Student: How does a binder grip a surface where aromatic rings, which favor nonpolar partners, lie among carboxylates that are costly to take out of water? The target is listed as an MFS transporter from Pleomorphomonas carboxyditropha, possibly just one domain, and the binder is an 80-residue miniprotein.

Target: MRIAIDIGGARLTATLADNPSARDFAAMLPLDLTFEDYASIEKIAYLPRKLTTEGSGPFANEAIGDLAYYAPWGNIIFYYGNYRYSNDVIRLGRFDGDIAPLLRDGRFAARITRLP

Starting binder: MSRRDRKKRKAMLRYLEQLGKHSPKAAEALEKLKEHGKDAKSMRRLAREALDALEEEAVAENWPDLVKQHIEIQKEVLDQ

Modelled complex:
């Protein structure tokens, strides 16, 4: 399944992983969220409810452009810096291409929708 | 303070604000940095003091792995 992330006049797309948390996230769409910088490598937004963590566990091949979820805080993460797997982080998917539109200063609104 | 230093300060304040929702020490560090960390030297000193204290607490209280990774990253950013 693919999703769109619309930020002002720019549209990015991402491909969701095949896991229960990613499906649960897709079921919540569409969403309007406000993103902000965190820890110098993340853009984060809090979800209106927590996702299932069924079947979650360590993952490999961490990359810039990963979409993830941090279960204890209930937030989505867009990674724009290098990271390593941490407990309770669940990868939801990955951006399909260039993430430059995410790299604006300050808070920004994004609309996230399912793609056909 | 330079544009680069202002960006570092804003990022640190945001980090401490978010972590402060879960850590009284981070919330206290946030307020101290806001009030007393307005020039580059003071900002770097107070930010380093905060990160060292949070790292010590993270070890002593067995904080989540992600939080420990973020503290390490913030120290690296501060030293650049």

Tutor: The binder lays helices 1 and 4 across the target's strands and loops, offering both polar and nonpolar side chains. All structures and outcomes here are computed predictions, so experiments might disagree.

Student: The first round is Gln18Ala, in binder helix 1. The glutamine hydrogen-bonds to target Glu36 and Tyr46 and rests against Tyr38. What happens?

Tutor: The mutation is predicted to be tolerated, and the starting binder remains the best design so far. Alanine keeps only the Tyr38 contact. Binder His22 gains a hydrogen bond to target Tyr46, and binder Leu19 meets target Trp73, which may compensate.

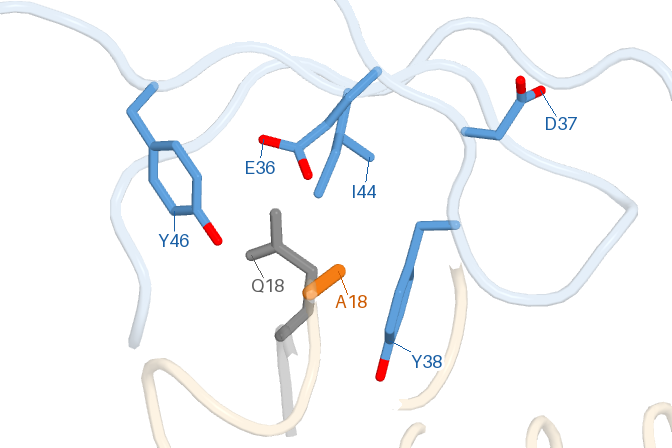
Gln18Ala near target Glu36, Tyr38 and Tyr46, with the old side chain gray, the new one orange and target residues blue. In every panel, a dashed line is a polar contact in that particular model; the text counts only contacts that most of the models share.

Student: What about Leu66Lys in helix 4, where leucine lies against target Tyr70, Ser86 and Val89?

Tutor: It is a predicted gain and is carried forward. Lysine keeps those contacts, adding a salt bridge to target Glu42 and a backbone hydrogen bond with Ser86. Its hydrocarbon stem probably stands in for leucine while its tip pairs with the acid. Elsewhere, binder Gln18, Leu19 and His70 gain contacts with target Ile44, Trp73 and Tyr38, respectively.

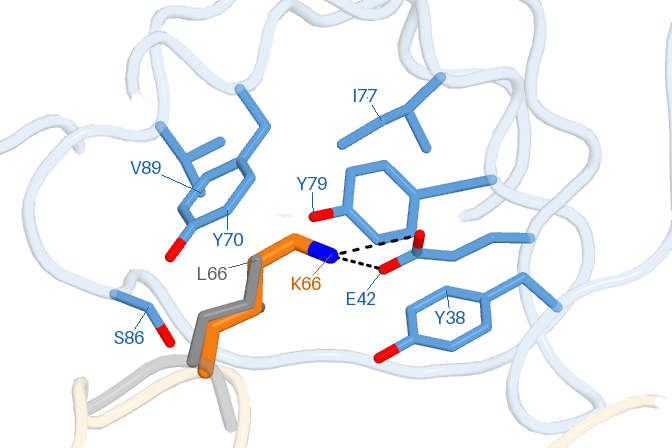
Leu66Lys with target Glu42, Tyr70, Ser86 and Val89.

Student: Binder His70, in helix 4, hydrogen-bonds to target Tyr38 and Glu42 and sits against Tyr38 and Ala39. How does His70Phe fare?

Tutor: It is predicted to be severely damaging and is dropped. The binder cannot be placed reliably, so there are no new contacts to inspect. Plausibly, a larger ring that cannot hydrogen-bond suits this polar spot poorly.

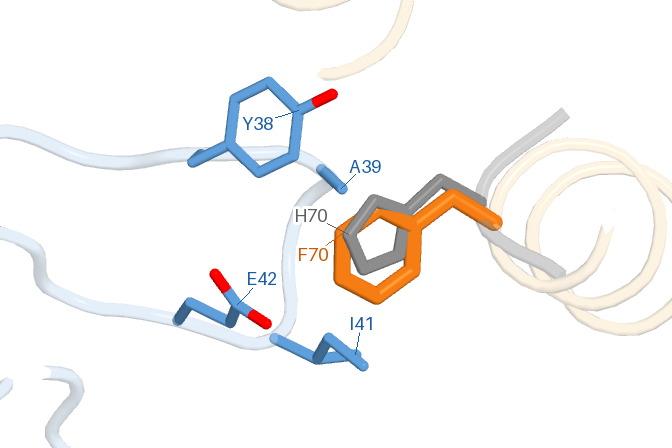
His70Phe with target Tyr38, Ala39 and Glu42.

Student: And Gln18Glu? The glutamine now touches target Ile44 as well as Glu36, Tyr38 and Tyr46.

Tutor: This is predicted to be harmless, without displacing the best design so far. Glutamate, nearly the same shape, keeps the packing and the Tyr46 hydrogen bond but brings its charge near target Glu36. Binder Arg14 trades its salt bridges with target Asp37 and Asp105 for one with Glu36, perhaps easing the repulsion.

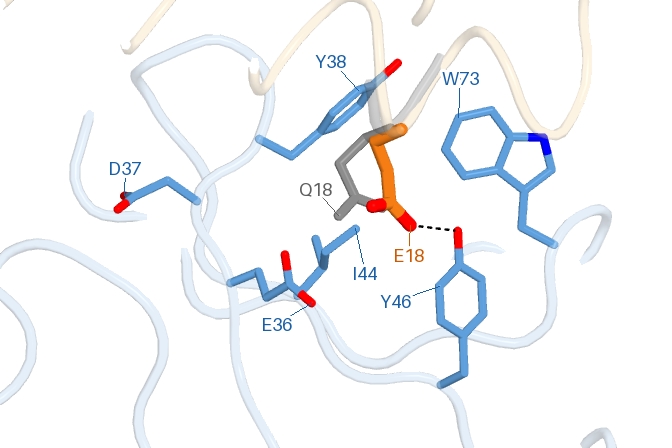
Gln18Glu with target Glu36, Tyr38, Ile44 and Tyr46.

Student: Gln18His puts a ring in place of the amide that bonds to target Glu36 and Tyr46. What follows?

Tutor: A predicted loss, so glutamine stays. Histidine still bonds to Glu36 and touches Tyr38 and Ile44, but misses Tyr46. The salt bridges to target Asp105 also shift, from binder Lys10 and Arg14 to Lys7. A rigid ring may fit less easily than a flexible chain.

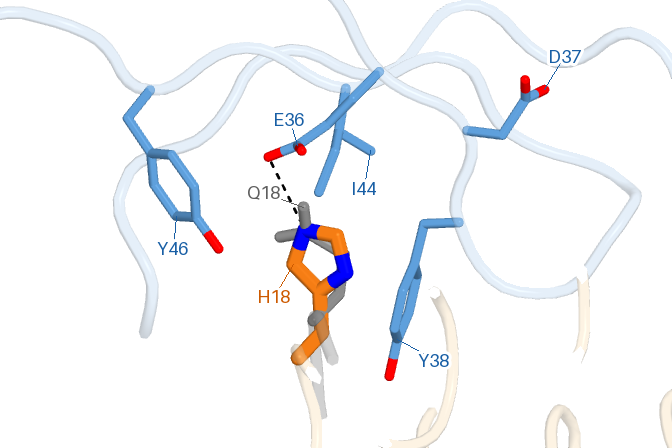
Gln18His with target Glu36, Tyr38, Ile44 and Tyr46.

Student: Binder His22, in helix 1, leans on target Trp73. What does His22Lys do?

Tutor: It is predicted to be neutral and is not kept. Lysine only grazes Trp73, and binder Gln18 loses target Glu36 and Ile44. New hydrogen bonds from binder Gln18 and Asp65 to the target backbone may make up the difference, or the histidine contact may simply contribute little.

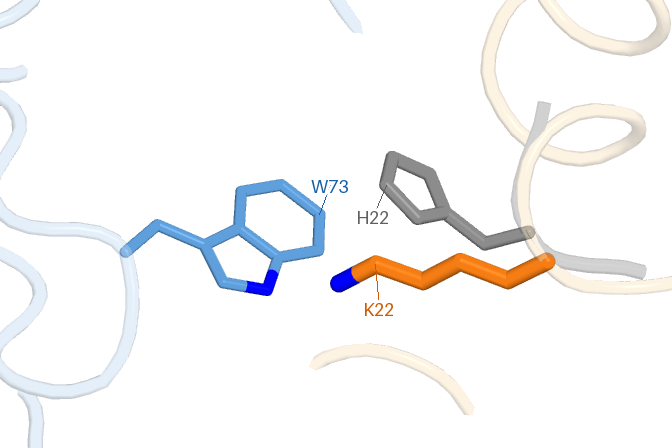
His22Lys with target Trp73, the old binder overlaid on the new pose.

Student: How about Gln18Leu, a nonpolar replacement for the side chain that bonds to target Glu36 and Tyr46?

Tutor: That is predicted to destabilize the complex and is set aside. Leucine touches only Tyr38. Alanine loses the same hydrogen bonds without penalty, albeit in the starting binder, so leucine's branched bulk may be part of the trouble.

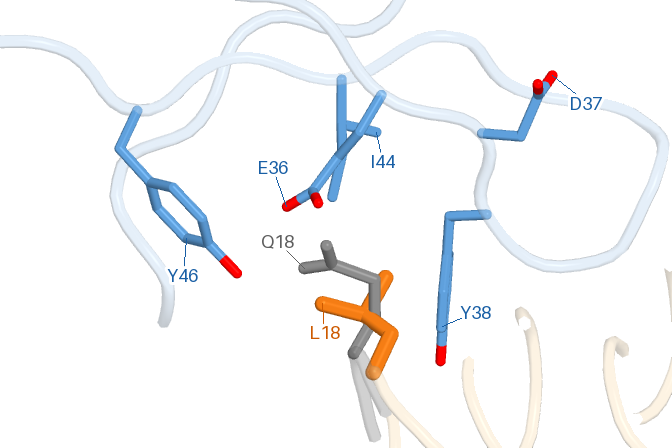
Gln18Leu with target Glu36, Tyr38 and Tyr46.

Student: Binder Tyr15, in helix 1, lies against target Tyr38 and Ala39. What comes of Tyr15Phe?

Tutor: It is predicted to be strongly advantageous, and joins Lys66 in the best design so far. The ring touches the same residues. Binder Glu17 comes near the like charge of target Glu36, and binder Lys66 loses its backbone hydrogen bond, so the contacts don't explain the gain. One possibility is that the hydroxyl gives up water without finding a partner.

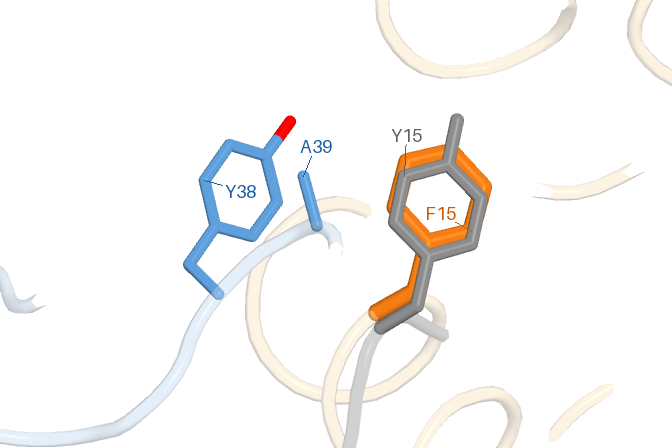
Tyr15Phe with target Tyr38 and Ala39.

Student: And Ile73Phe in helix 4, where isoleucine meets target Ile41?

Tutor: A large predicted loss, so isoleucine stays. No trustworthy arrangement of the complex emerges. Both side chains are hydrophobic, which suggests that the long, flat ring has an unsuitable size or shape.

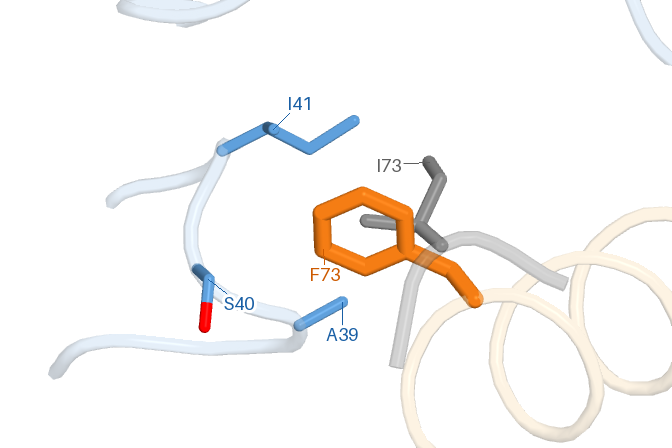
Ile73Phe with target Ala39, Ser40 and Ile41.

Student: Binder Val67, also in helix 4, just brushes target Trp73. What about Val67Ile?

Tutor: It is predicted to stabilize the complex and is kept. Isoleucine settles against Trp73. The extra carbon probably fills a small gap beside the indole while preserving valine's branching.

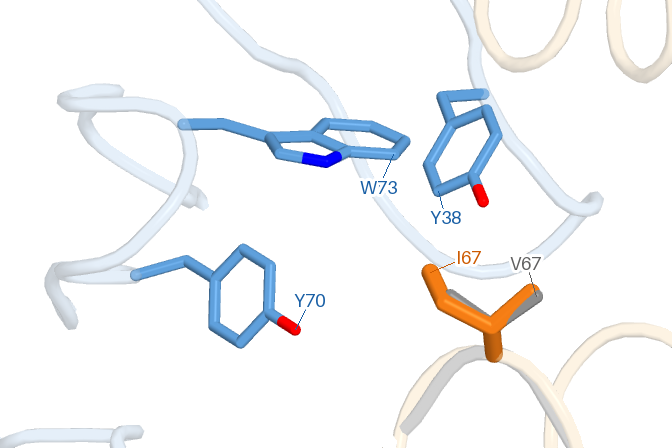
Val67Ile with target Tyr38, Tyr70 and Trp73.

Student: With Phe15 and Ile67 in the binder, this round repeats Gln18Leu. Glutamine still bonds to target Glu36 and Tyr46 and touches Tyr38 and Ile44. How does it go?

Tutor: Here it is predicted to be very harmful, and is discarded. Leucine again keeps only Tyr38, and binder Lys7 replaces Lys10 and Arg14 at target Asp105. The cost of a mutation seems to depend on the surrounding sequence.

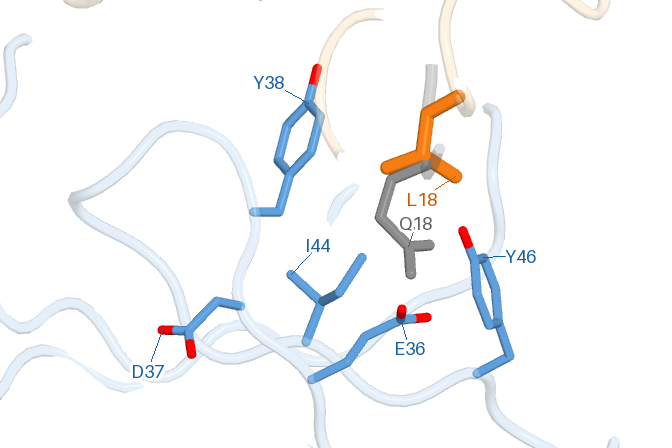
Gln18Leu with target Glu36, Tyr38, Ile44 and Tyr46.

Student: Phe15Tyr returns the hydroxyl to the ring beside target Tyr38 and Ala39. What is the result?

Tutor: It is predicted to destabilize the complex greatly, so phenylalanine remains. Tyrosine has the same neighbors, and binder Arg14 loses some contact with target Asp37. That explains little, but the comparison now favors phenylalanine in both directions.

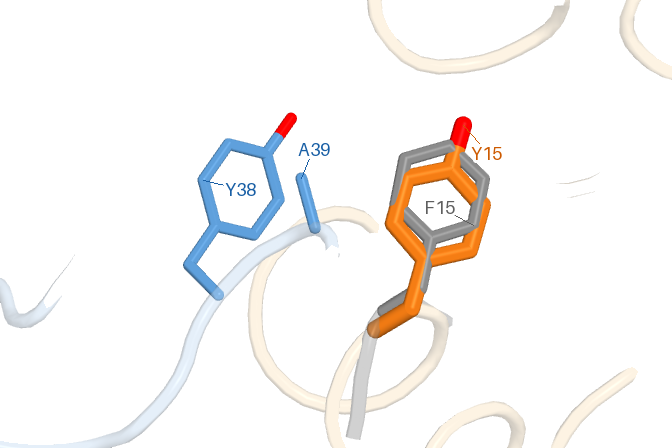
Phe15Tyr with target Tyr38 and Ala39.

Student: Gln18Arg puts a positive charge where glutamine bonds to target Glu36 and Tyr46. What happens?

Tutor: The mutation is predicted to be highly damaging and is not adopted. Arginine forms a salt bridge with Glu36 and retains Tyr38, Ile44 and the Tyr46 hydrogen bond, so the contacts alone don't account for it. Fitting and dehydrating such a long, charged side chain may cost more than the bridge returns.

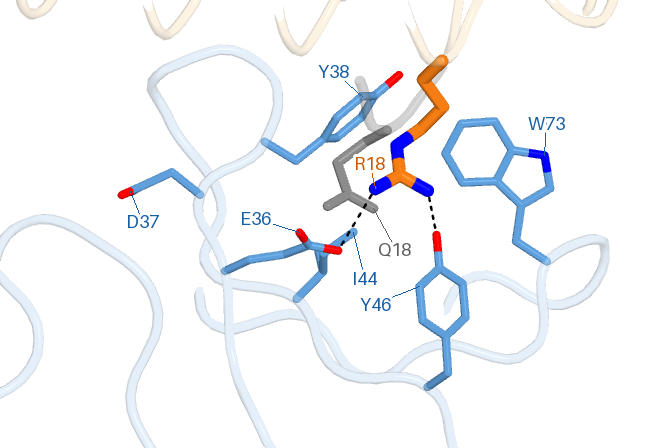
Gln18Arg with target Glu36, Tyr38, Ile44 and Tyr46.

Student: And Gln18Phe, given that glutamine lies against target Tyr38 and Ile44 while making those hydrogen bonds?

Tutor: The predicted loss is large, leaving the best design so far unchanged. Phenylalanine touches target Tyr38 and Trp73 but gives up Glu36, Ile44 and Tyr46, and binder Arg14 moves from target Asp37 to Glu36. The ring probably cannot occupy glutamine's niche.

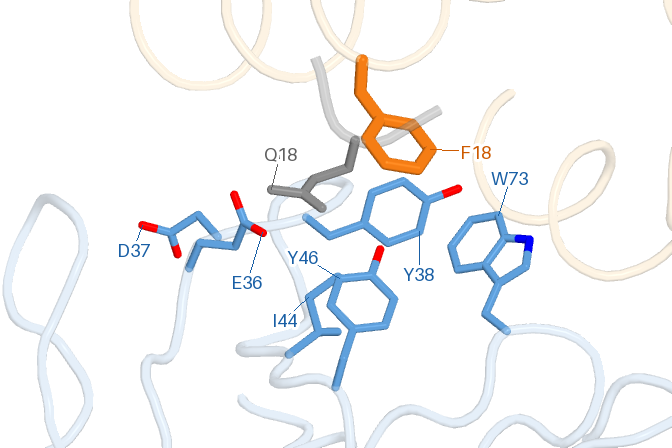
Gln18Phe with target Glu36, Tyr38, Tyr46 and Trp73.

Student: His70Asp changes the binder residue that bonds to target Tyr38 and Glu42 and touches Ala39. How does it fare?

Tutor: It is predicted to be helpful and is carried forward. Aspartate keeps the Tyr38 hydrogen bond and the contacts with Tyr38 and Ala39, while binder Ile67 reaches target Tyr70. The new charge sits near target Glu42, which should be unfavorable, though binder Lys66 may offset it. Given the phenylalanine result, a compact polar group seems to suit this spot.

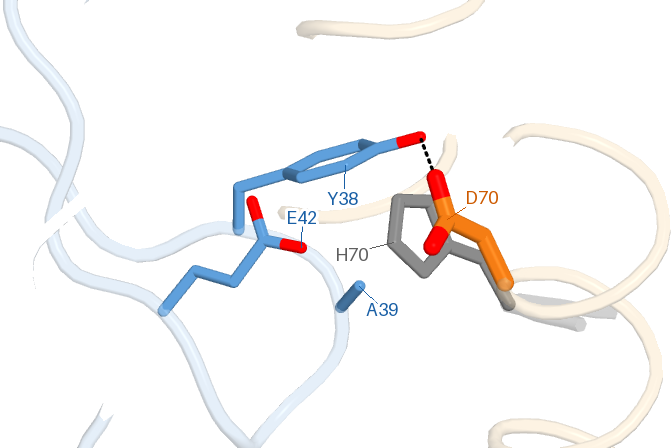
His70Asp with target Tyr38, Ala39 and Glu42.

Student: Binder Pro64, in a loop, makes only glancing contact with target Tyr70. What does Pro64Ile do?

Tutor: It is predicted to be harmful, so proline stays. Isoleucine rests against target Tyr70 and Pro72, added contact that doesn't explain a loss. Proline's restricted backbone may help set up the start of helix 4.

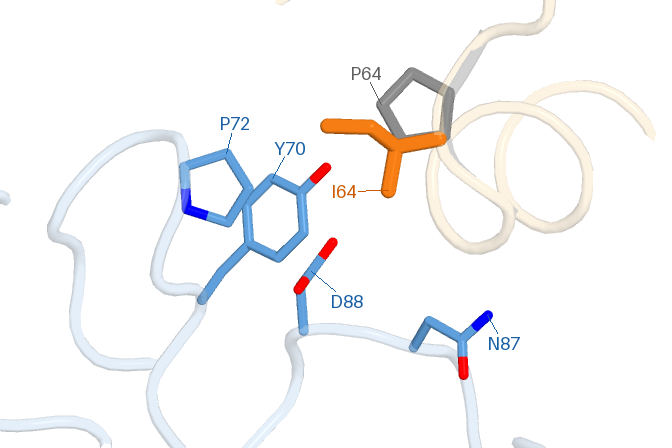
Pro64Ile with target Tyr70 and Pro72.

Student: Which design is best overall?

Tutor: The one carrying Tyr15Phe, Leu66Lys, Val67Ile and His70Asp. It shows a large predicted gain over the start, with a confidently modelled interface.

Final binder: MSRRDRKKRKAMLRFLEQLGKHSPKAAEALEKLKEHGKDAKSMRRLAREALDALEEEAVAENWPDKIKQDIEIQKEVLDQ

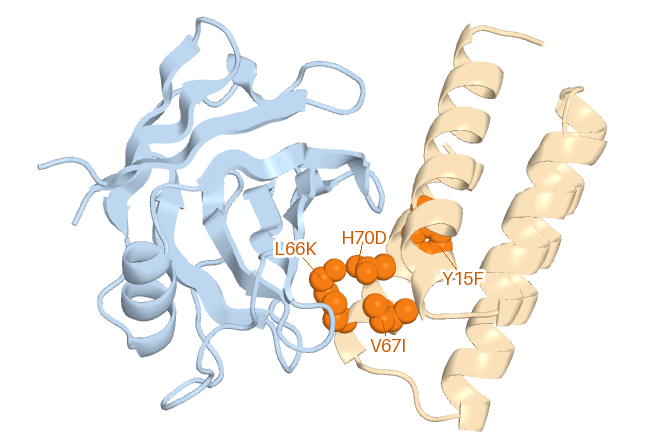
The final complex, with the target pale blue, the binder pale orange and side chains that differ from the start as orange spheres.

Student: So what does this target want from a binder?

Tutor: On helix 1, the predictions favor phenylalanine over tyrosine at position 15, against target Tyr38 and Ala39. At 18 they favor a slim side chain such as glutamine, reaching target Glu36 and Tyr46, with glutamate and alanine tolerated where tried. Binder Lys10 and Arg14 pair with target acids, though no round tests them, and position 22 accepts lysine as well as histidine.

On helix 4, they favor lysine at 66, combining packing with a salt bridge to target Glu42, and isoleucine at 67, against target Tyr70 and Trp73. Position 70 does best with a small polar residue that bonds to target Tyr38, and 73 with isoleucine against target Ile41.

They argue against phenylalanine at binder positions 70 and 73, against leucine, arginine or the rings tried at 18, and against trading the binder's Pro64 for isoleucine. At this site, an added salt bridge or nonpolar contact appears to help only when the side chain also fits.